How does a binder grip a surface where exposed backbone, charged side chains and greasy patches lie side by side? This site on bovine suppressor of cytokine signaling 2 offers a strand with hydrogen-bonding groups to satisfy, several arginines and a glutamate, and loops carrying small residues and a pair of isoleucines.

The target's sequence: MTLRCLESSGNGAEGAQSQWGTAGSAEEPSPEAARLAKALRELSHTGWYWGSMTVNEAKEKLKEAPEGTFLIRDSSHSDYLLTISVKTSAGPTNLRIEYQDGKFRLDSIICVKSKLKQFDSVVHLIDYYVQMCKDKRTGPEAPRNGTVHLYLTKPLYTSAPPLQHLCRLTINKCTSTVWGLPLPTRLKDYLEEYKFQV

The binder is a nanobody that starts as: QWQLVESGGGLVQAGGSLRLSCTASGRTSRYIAAGWYRQTAGNEREWVAFIDYRDDTDYADSVKGRFTISRDNAKNTVYLQMNSLKPEDTAVYYCARAYIDDDDGYLKTYWGQGTPVTVSS

Backbone model:
Amino acid sequence: MTLRCLESSGNGAEGAQSQWGTAGSAEEPSPEAARLAKALRELSHTGWYWGSMTVNEAKEKLKEAPEGTFLIRDSSHSDYLLTISVKTSAGPTNLRIEYQDGKFRLDSIICVKSKLKQFDSVVHLIDYYVQMCKDKRTGPEAPRNGTVHLYLTKPLYTSAPPLQHLCRLTINKCTSTVWGLPLPTRLKDYLEEYKFQV
Amino acid sequence: QWQLVESGGGLVQAGGSLRLSCTASGRTSRYIAAGWYRQTAGNEREWVAFIDYRDDTDYADSVKGRFTISRDNAKNTVYLQMNSLKPEDTAVYYCARAYIDDDDGYLKTYWGQGTPVTVSS
């Protein structure tokens, strides 16, 4: 299933007189569906979502990249939506991102899956692990639940990110709130659209 | 294809020592990490120890200073040296190993079948 399929499945997923399709304007999306749609929009704004990319294409893109370089792509496996591809010291490696019960989590490497940290947003999940890698892996919140923590540093962009976006990332690293900044309303709106540091 | 053979369990008195072994048949070149887990009746498996391809290790608080994980790449074997054993260490111990699959490039984990350890008081 692609991101486009997720966006459209609410119309016909049940195929019945669901509130969404039958009552015209009466259907209300669930809070989980709204969070998923927001998470997928955030992913599309990252510049490092590569969409339909094969395992071999990801390997080639990461072959000469520095360790920790990563990208997000559609999974090649039908049971998963997304894969993170990352250059490790052992070479390019793929890890599935699981989505279950409204939450994203990394696929288990060596752990009890119930111990993995869960996120409403896949971009938040990636941002969290990148920030943890800036600290040593032995930090108290490192994956002491028996997970192997992949070293994530910088995304591989599909094309050079716009300067405005790079500025937004810098601002996000310095502050968690835009309402106190002396900026025009349009810039505040732009900053509110993407609040991650990667 | 991949099989993990665990050994070294058994009955031991409190204060004693055991060494668990976990040998993988076949693949050695794409090793990423290994870990030991344990499970008591009626409870979920709990993590015990971890070692990665850089030989960085980590341990659960309950076993720090008493247990040591190590590996021997030539024998494709990961060890858990358990010293100063206590009755609360009684459990079935499971080995897990992670590697990069050469065919599809995905990180994959395999589990052993478990080896019982009983620590008598």

All structures here, and all verdicts on whether a swap strengthens binding, weakens it or leaves it alone, come from computation rather than measurement. Residues are numbered sequentially along each chain, without an antibody numbering scheme. Each mutant is built on, and compared with, the best design so far, called the working design.

## An acid in CDR2

What does Y53→D do to the starting nanobody? It is predicted to improve binding, and this mutant becomes the working design. The tyrosine rests against target S89 and hydrogen-bonds to it. Aspartate keeps the bond but gives up the packing, and it brings a negative charge near target E67, so the local chemistry does not explain the gain. The benefit may come from adjustments elsewhere: binder R30 now bonds to the backbone of target S89, while binder F50 and I100 settle against target I110 and A90, respectively.

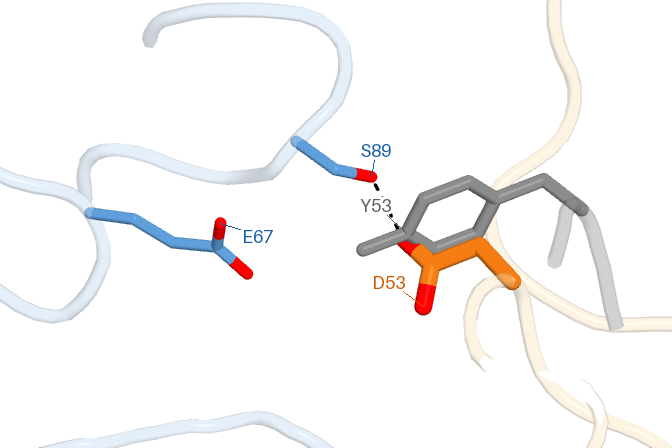
Y53→D is shown with the old side chain in gray, the new one in orange, and target E67 and S89 in blue. Dashes in these pictures mark polar contacts in a single prediction; a bond that most other predictions lack is treated as absent in the text.

## Swaps in every CDR

How do A33→Y in CDR1, R54→M in CDR2, and I100→H and D104→L in CDR3 fare together? They are predicted to impair binding severely and are dropped. The mutant cannot be placed reliably on the target, so only the old contacts offer clues. Binder R54 forms a salt bridge with target E67, which methionine cannot replace, and binder I100 lies against target A90 and T93. Disturbing either could be costly, but no single swap can be blamed.

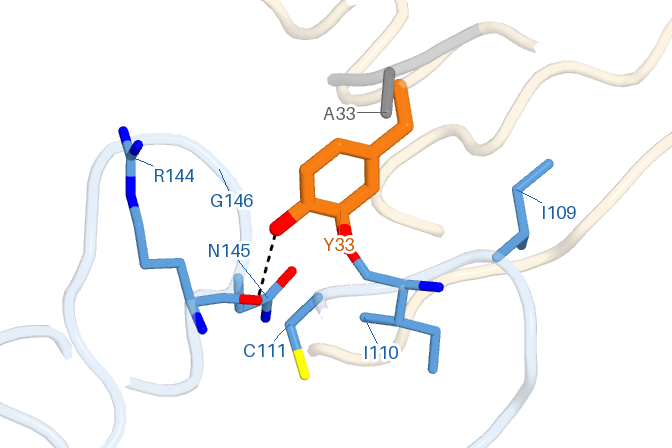
A33→Y is shown near target I109, I110, C111 and R144, with the old binder laid onto the new pose.

## A side chain at position 105

What follows from G105→Q in CDR3? Predicted binding stays about the same, and the working design keeps glycine. The backbone-to-backbone hydrogen bond with target N94 survives, as befits a bond that needs no side chain. Glutamine adds packing against target K59 and P92, but glycine's other bonds to target T93 and N94 disappear and the binder shifts. Gains and losses seem to cancel.

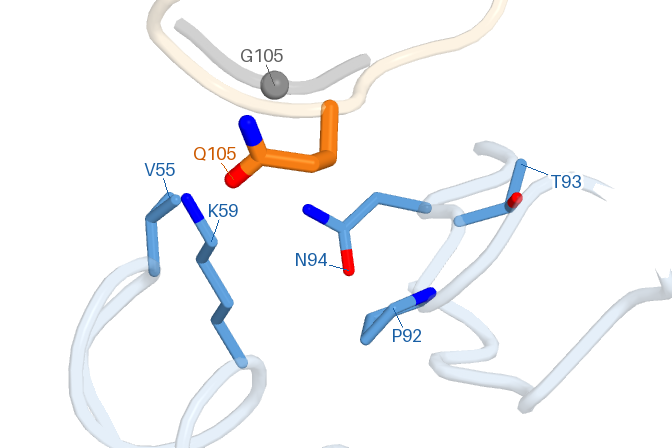
G105→Q appears with target V55, K59, P92, T93 and N94.

## Tyrosines at 53 and 109

Where does the combination of I32→L, D53→Y, D56→N and T109→Y lead? This mutant is predicted to impair binding and is set aside. In CDR3, the new Y109 spreads over target I109, I110 and V148 but lacks threonine's hydrogen bond to the target I109 backbone. In CDR2, N56 loses aspartate's salt bridge with target R144, and Y53 bonds to target E67 in place of S89. CDR1 position 32 stays peripheral. The lost polar links and the reversal of the earlier helpful swap are plausible causes that cannot be separated here.

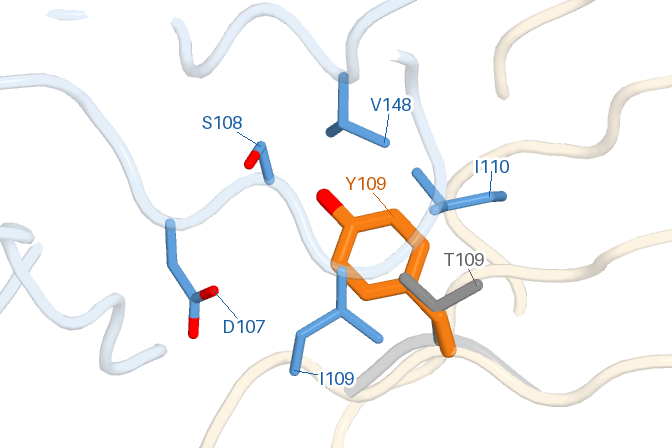
T109→Y is drawn beside target D107, S108, I109, I110 and V148.

## Serine in CDR1

Does I32→S make a difference on its own? Yes, it is predicted to impair binding, so isoleucine stays. Binder I32 only grazes target T88, S89 and A90, and serine makes no lasting contact. That direct loss is small, but binder R30 also loses its bond to target S89, and binder I100 parts from target A90. A larger hydrophobic side chain here may help hold the binding loops in position.

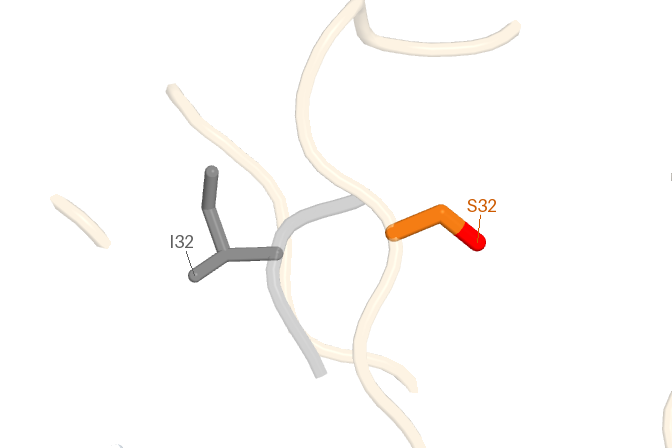
I32→S is shown with the old binder laid onto the new pose and no target residue close enough to draw.

## Positions 32, 33, 53 and 100

What happens when I32→L and A33→S in CDR1 join D53→Y in CDR2 and I100→Y in CDR3? The set is predicted to impair binding greatly, and none of it is kept. No dependable bound arrangement emerges. In the working design, positions 32 and 33 make only glancing contact, whereas D53 bonds to target S89 and I100 leans on target A90 and T93. Two new rings might crowd that stretch of the target, though this is conjecture.

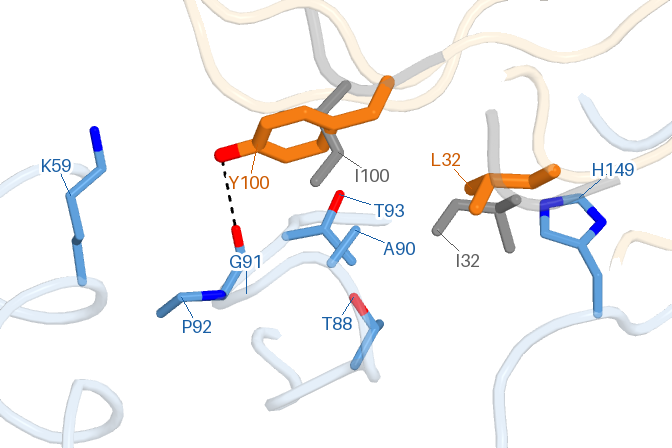
I100→Y and I32→L are shown with target residues including T88, A90, P92 and T93.

## A ring at position 33

How does the interface respond to A33→F in CDR1? Binding is predicted to be essentially unchanged, and the swap is not adopted. Alanine just brushes target I110, while phenylalanine reaches target I109, I110 and V148, a sensible hydrophobic match. However, binder F50 and A98 lose their own contact with target I110, so the ring may mostly redistribute the packing. There is evidently room for a large residue here in the model.

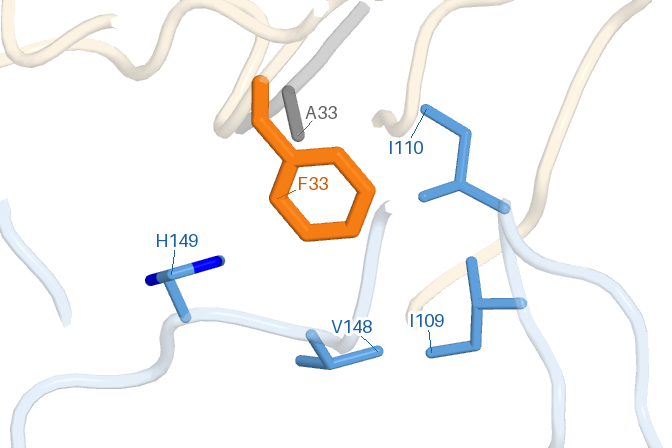
A33→F sits among target I109, I110, V148 and H149.

## Position 100 alone

What is the effect of I100→Y by itself? The swap is predicted to impair binding, and the working design retains isoleucine. This CDR3 tyrosine preserves the contacts with target A90 and T93 and adds packing and a hydrogen bond at target T88, so its own contacts do not account for the result. Elsewhere, binder R30 and Y37 lose their bonds to the backbone of target S89 and C111, respectively. Accommodating the ring may compromise the wider fit.

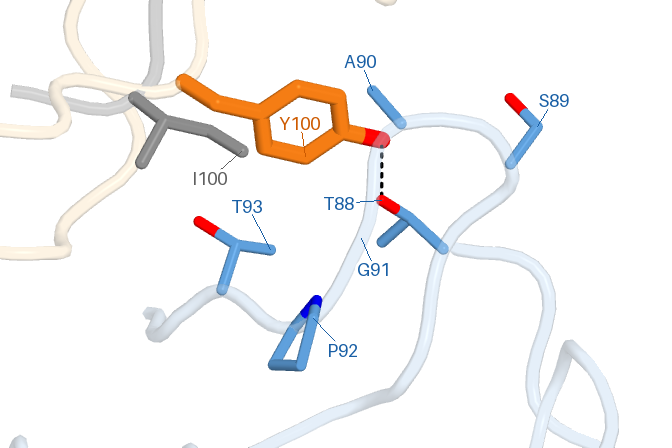
I100→Y is shown along the target stretch from T88 to T93.

## A ring at position 34

And what of A34→Y in CDR1? It is predicted to impair binding, so alanine remains. Alanine lies just within reach of target I110, yet the much larger tyrosine finds no stable partner on the target. Binder Y37 trades its bond to the backbone of target C111 for one to G146, and binder F50 leaves target I110. The ring probably disturbs its neighbors within the nanobody while offering the target nothing.

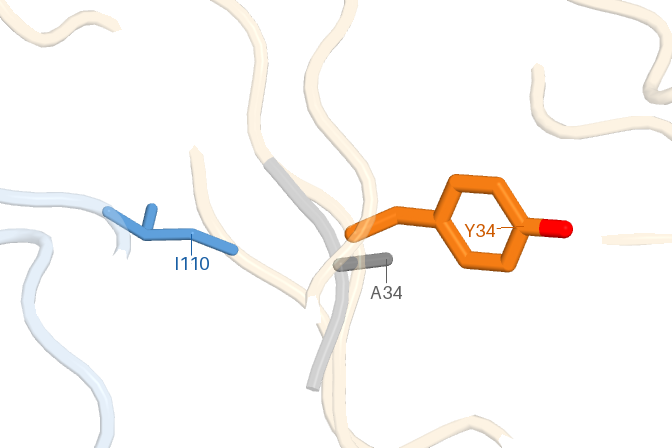
A34→Y is drawn with target I110.

## A run of CDR1 residues

What comes of Y31→F, I32→L and A33→R in CDR1, together with D102→E in CDR3? They are predicted to improve binding slightly, and all four enter the working design. Where alanine skims target I110, arginine extends to target H149, lying against it and hydrogen-bonding to its backbone. Binder F31 gains a faint contact with target A90, L32 stays as marginal as isoleucine, and position 102 remains unengaged. Arginine makes the most visible new contact, but its contribution is not isolated. Binder Y37 loses its bonds to the backbone of target I110 and C111, which may limit the gain.

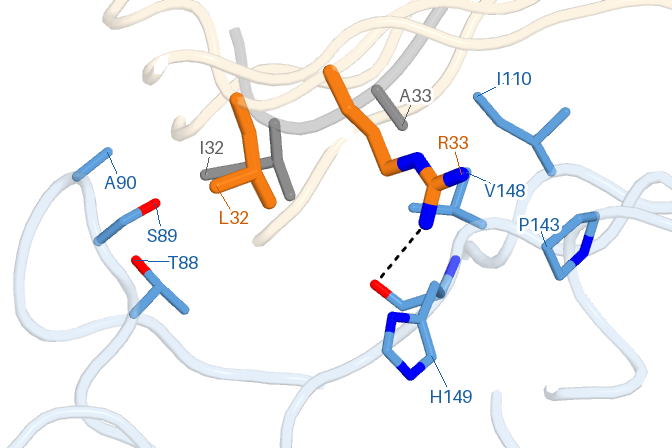
A33→R and I32→L appear with target residues including S89, A90, I110 and H149.

## Glycine at position 29

Does S29→G in CDR1 change anything? It does: the mutant is predicted to improve binding and takes over as the working design. Neither serine nor glycine holds a contact with the target, so the effect appears indirect. Binder D53 gains packing against target A90, and the backbone of binder L107 gains a hydrogen bond to target T93, while some packing at target P143 and L95 is lost. Glycine allows backbone angles that other residues resist, which may let CDR1 settle more comfortably.

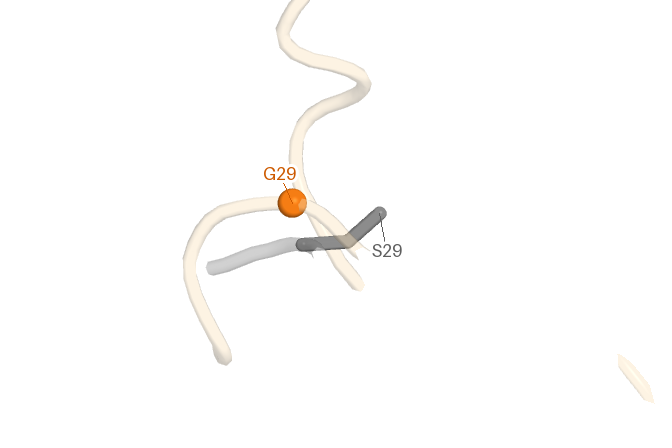
S29→G is shown with no target residue near enough to be drawn.

## CDR2 and position 109

How does a mutant with R54→G, D58→Y and Y59→W in CDR2, plus T109→L in CDR3, compare? It is predicted to impair binding sharply and is discarded. Its position on the target is too uncertain to read contacts from. In the working design, R54 pairs with target E67 and rests on S89, T109 meets target I110, and positions 58 and 59 have no consistent partner. Both mutants that remove R54 fare badly, suggesting that its salt bridge matters, although each carries other swaps.

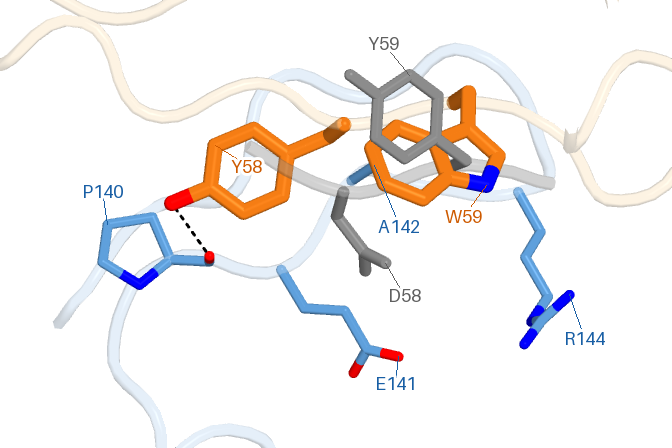
D58→Y and Y59→W are shown near target P140, E141, A142 and R144.

## Threonine at position 106

What does Y106→T do in CDR3? This single swap is predicted to impair binding severely, so tyrosine stays. Binder Y106 nestles among target V55, T83, N94 and R96 and hydrogen-bonds to target R73 and T83. With threonine, no credible complex is found. Threonine also has a hydroxyl, but it presumably lacks the reach to make those bonds and the broad surface to fill the pocket.

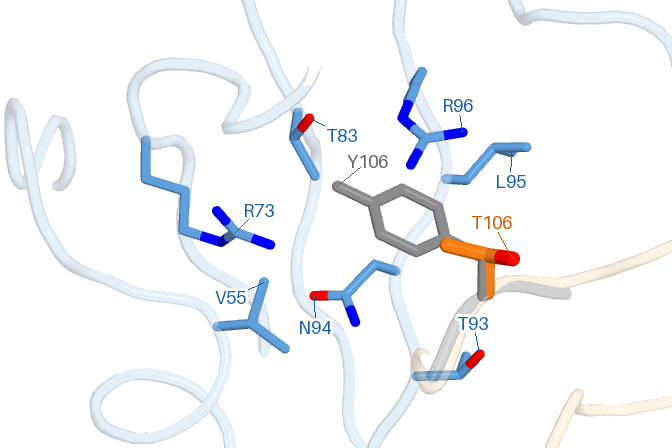
Y106→T is surrounded by target V55, R73, T83, N94 and R96.

## Positions 30, 33, 58 and 106

What results from R30→A and R33→Y in CDR1, D58→S in CDR2 and Y106→Q in CDR3? Together they are predicted to impair binding heavily, leaving the working design as it is. The binder shifts and does form new contacts: Y33 lies against target I110 and H149, and S58 bonds to target R144. But A30 loses arginine's bond to the backbone of target A90, and Q106, though bonded to target N94 and R96, no longer reaches V55, R73 or T83. Given the threonine result, losing Y106 is a likely contributor, though the other swaps may share the cost.

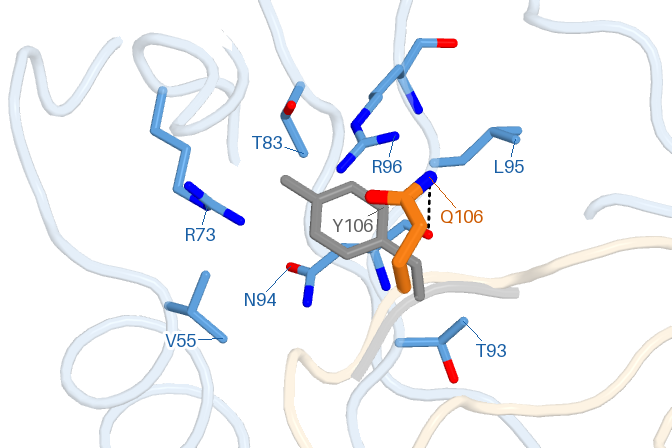
Y106→Q is drawn with target V55, R73, T83, N94 and R96.

## What this target wants

The best design overall carries S29→G, Y31→F, I32→L, A33→R, Y53→D and D102→E. It is predicted to bind far better than the starting nanobody, with moderate confidence in the modelled interface.

Its sequence: QWQLVESGGGLVQAGGSLRLSCTASGRTGRFLRAGWYRQTAGNEREWVAFIDDRDDTDYADSVKGRFTISRDNAKNTVYLQMNSLKPEDTAVYYCARAYIDEDDGYLKTYWGQGTPVTVSS

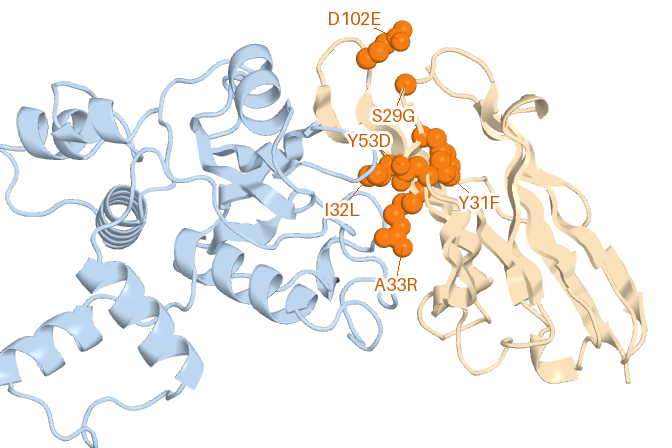
The whole final complex shows the target in pale blue and the binder in pale orange, with side chains that differ from the start as orange spheres.

The predictions favor a binder anchored by CDR3. Its Y106 supplies a ring for the pocket and a hydroxyl for target R73 and T83, while the backbone at binder positions 105 and 107 pairs with the target strand at N94. Aliphatic I100 covers target A90 and T93. Binder L107 meets target I109, and binder Y37, T109 and W111 offer nonpolar surface to target I110.

Around that core, the favored binder has aspartate at 53 bonding to target S89, arginine at 54 opposite target E67, and arginine at 30 reaching the backbone of target A90, although neither arginine is tested alone. In CDR1, the predictions favor glycine at 29, isoleucine or leucine at 32 and a small residue at 34, while position 33 can accept phenylalanine or arginine.

They argue against replacing Y106, putting tyrosine at 34 or 100, or shrinking position 32 to serine, and more tentatively against giving up R54. They also caution against adding bulk merely to gain local contacts, since a side chain that touches more of the target can loosen the modelled fit elsewhere.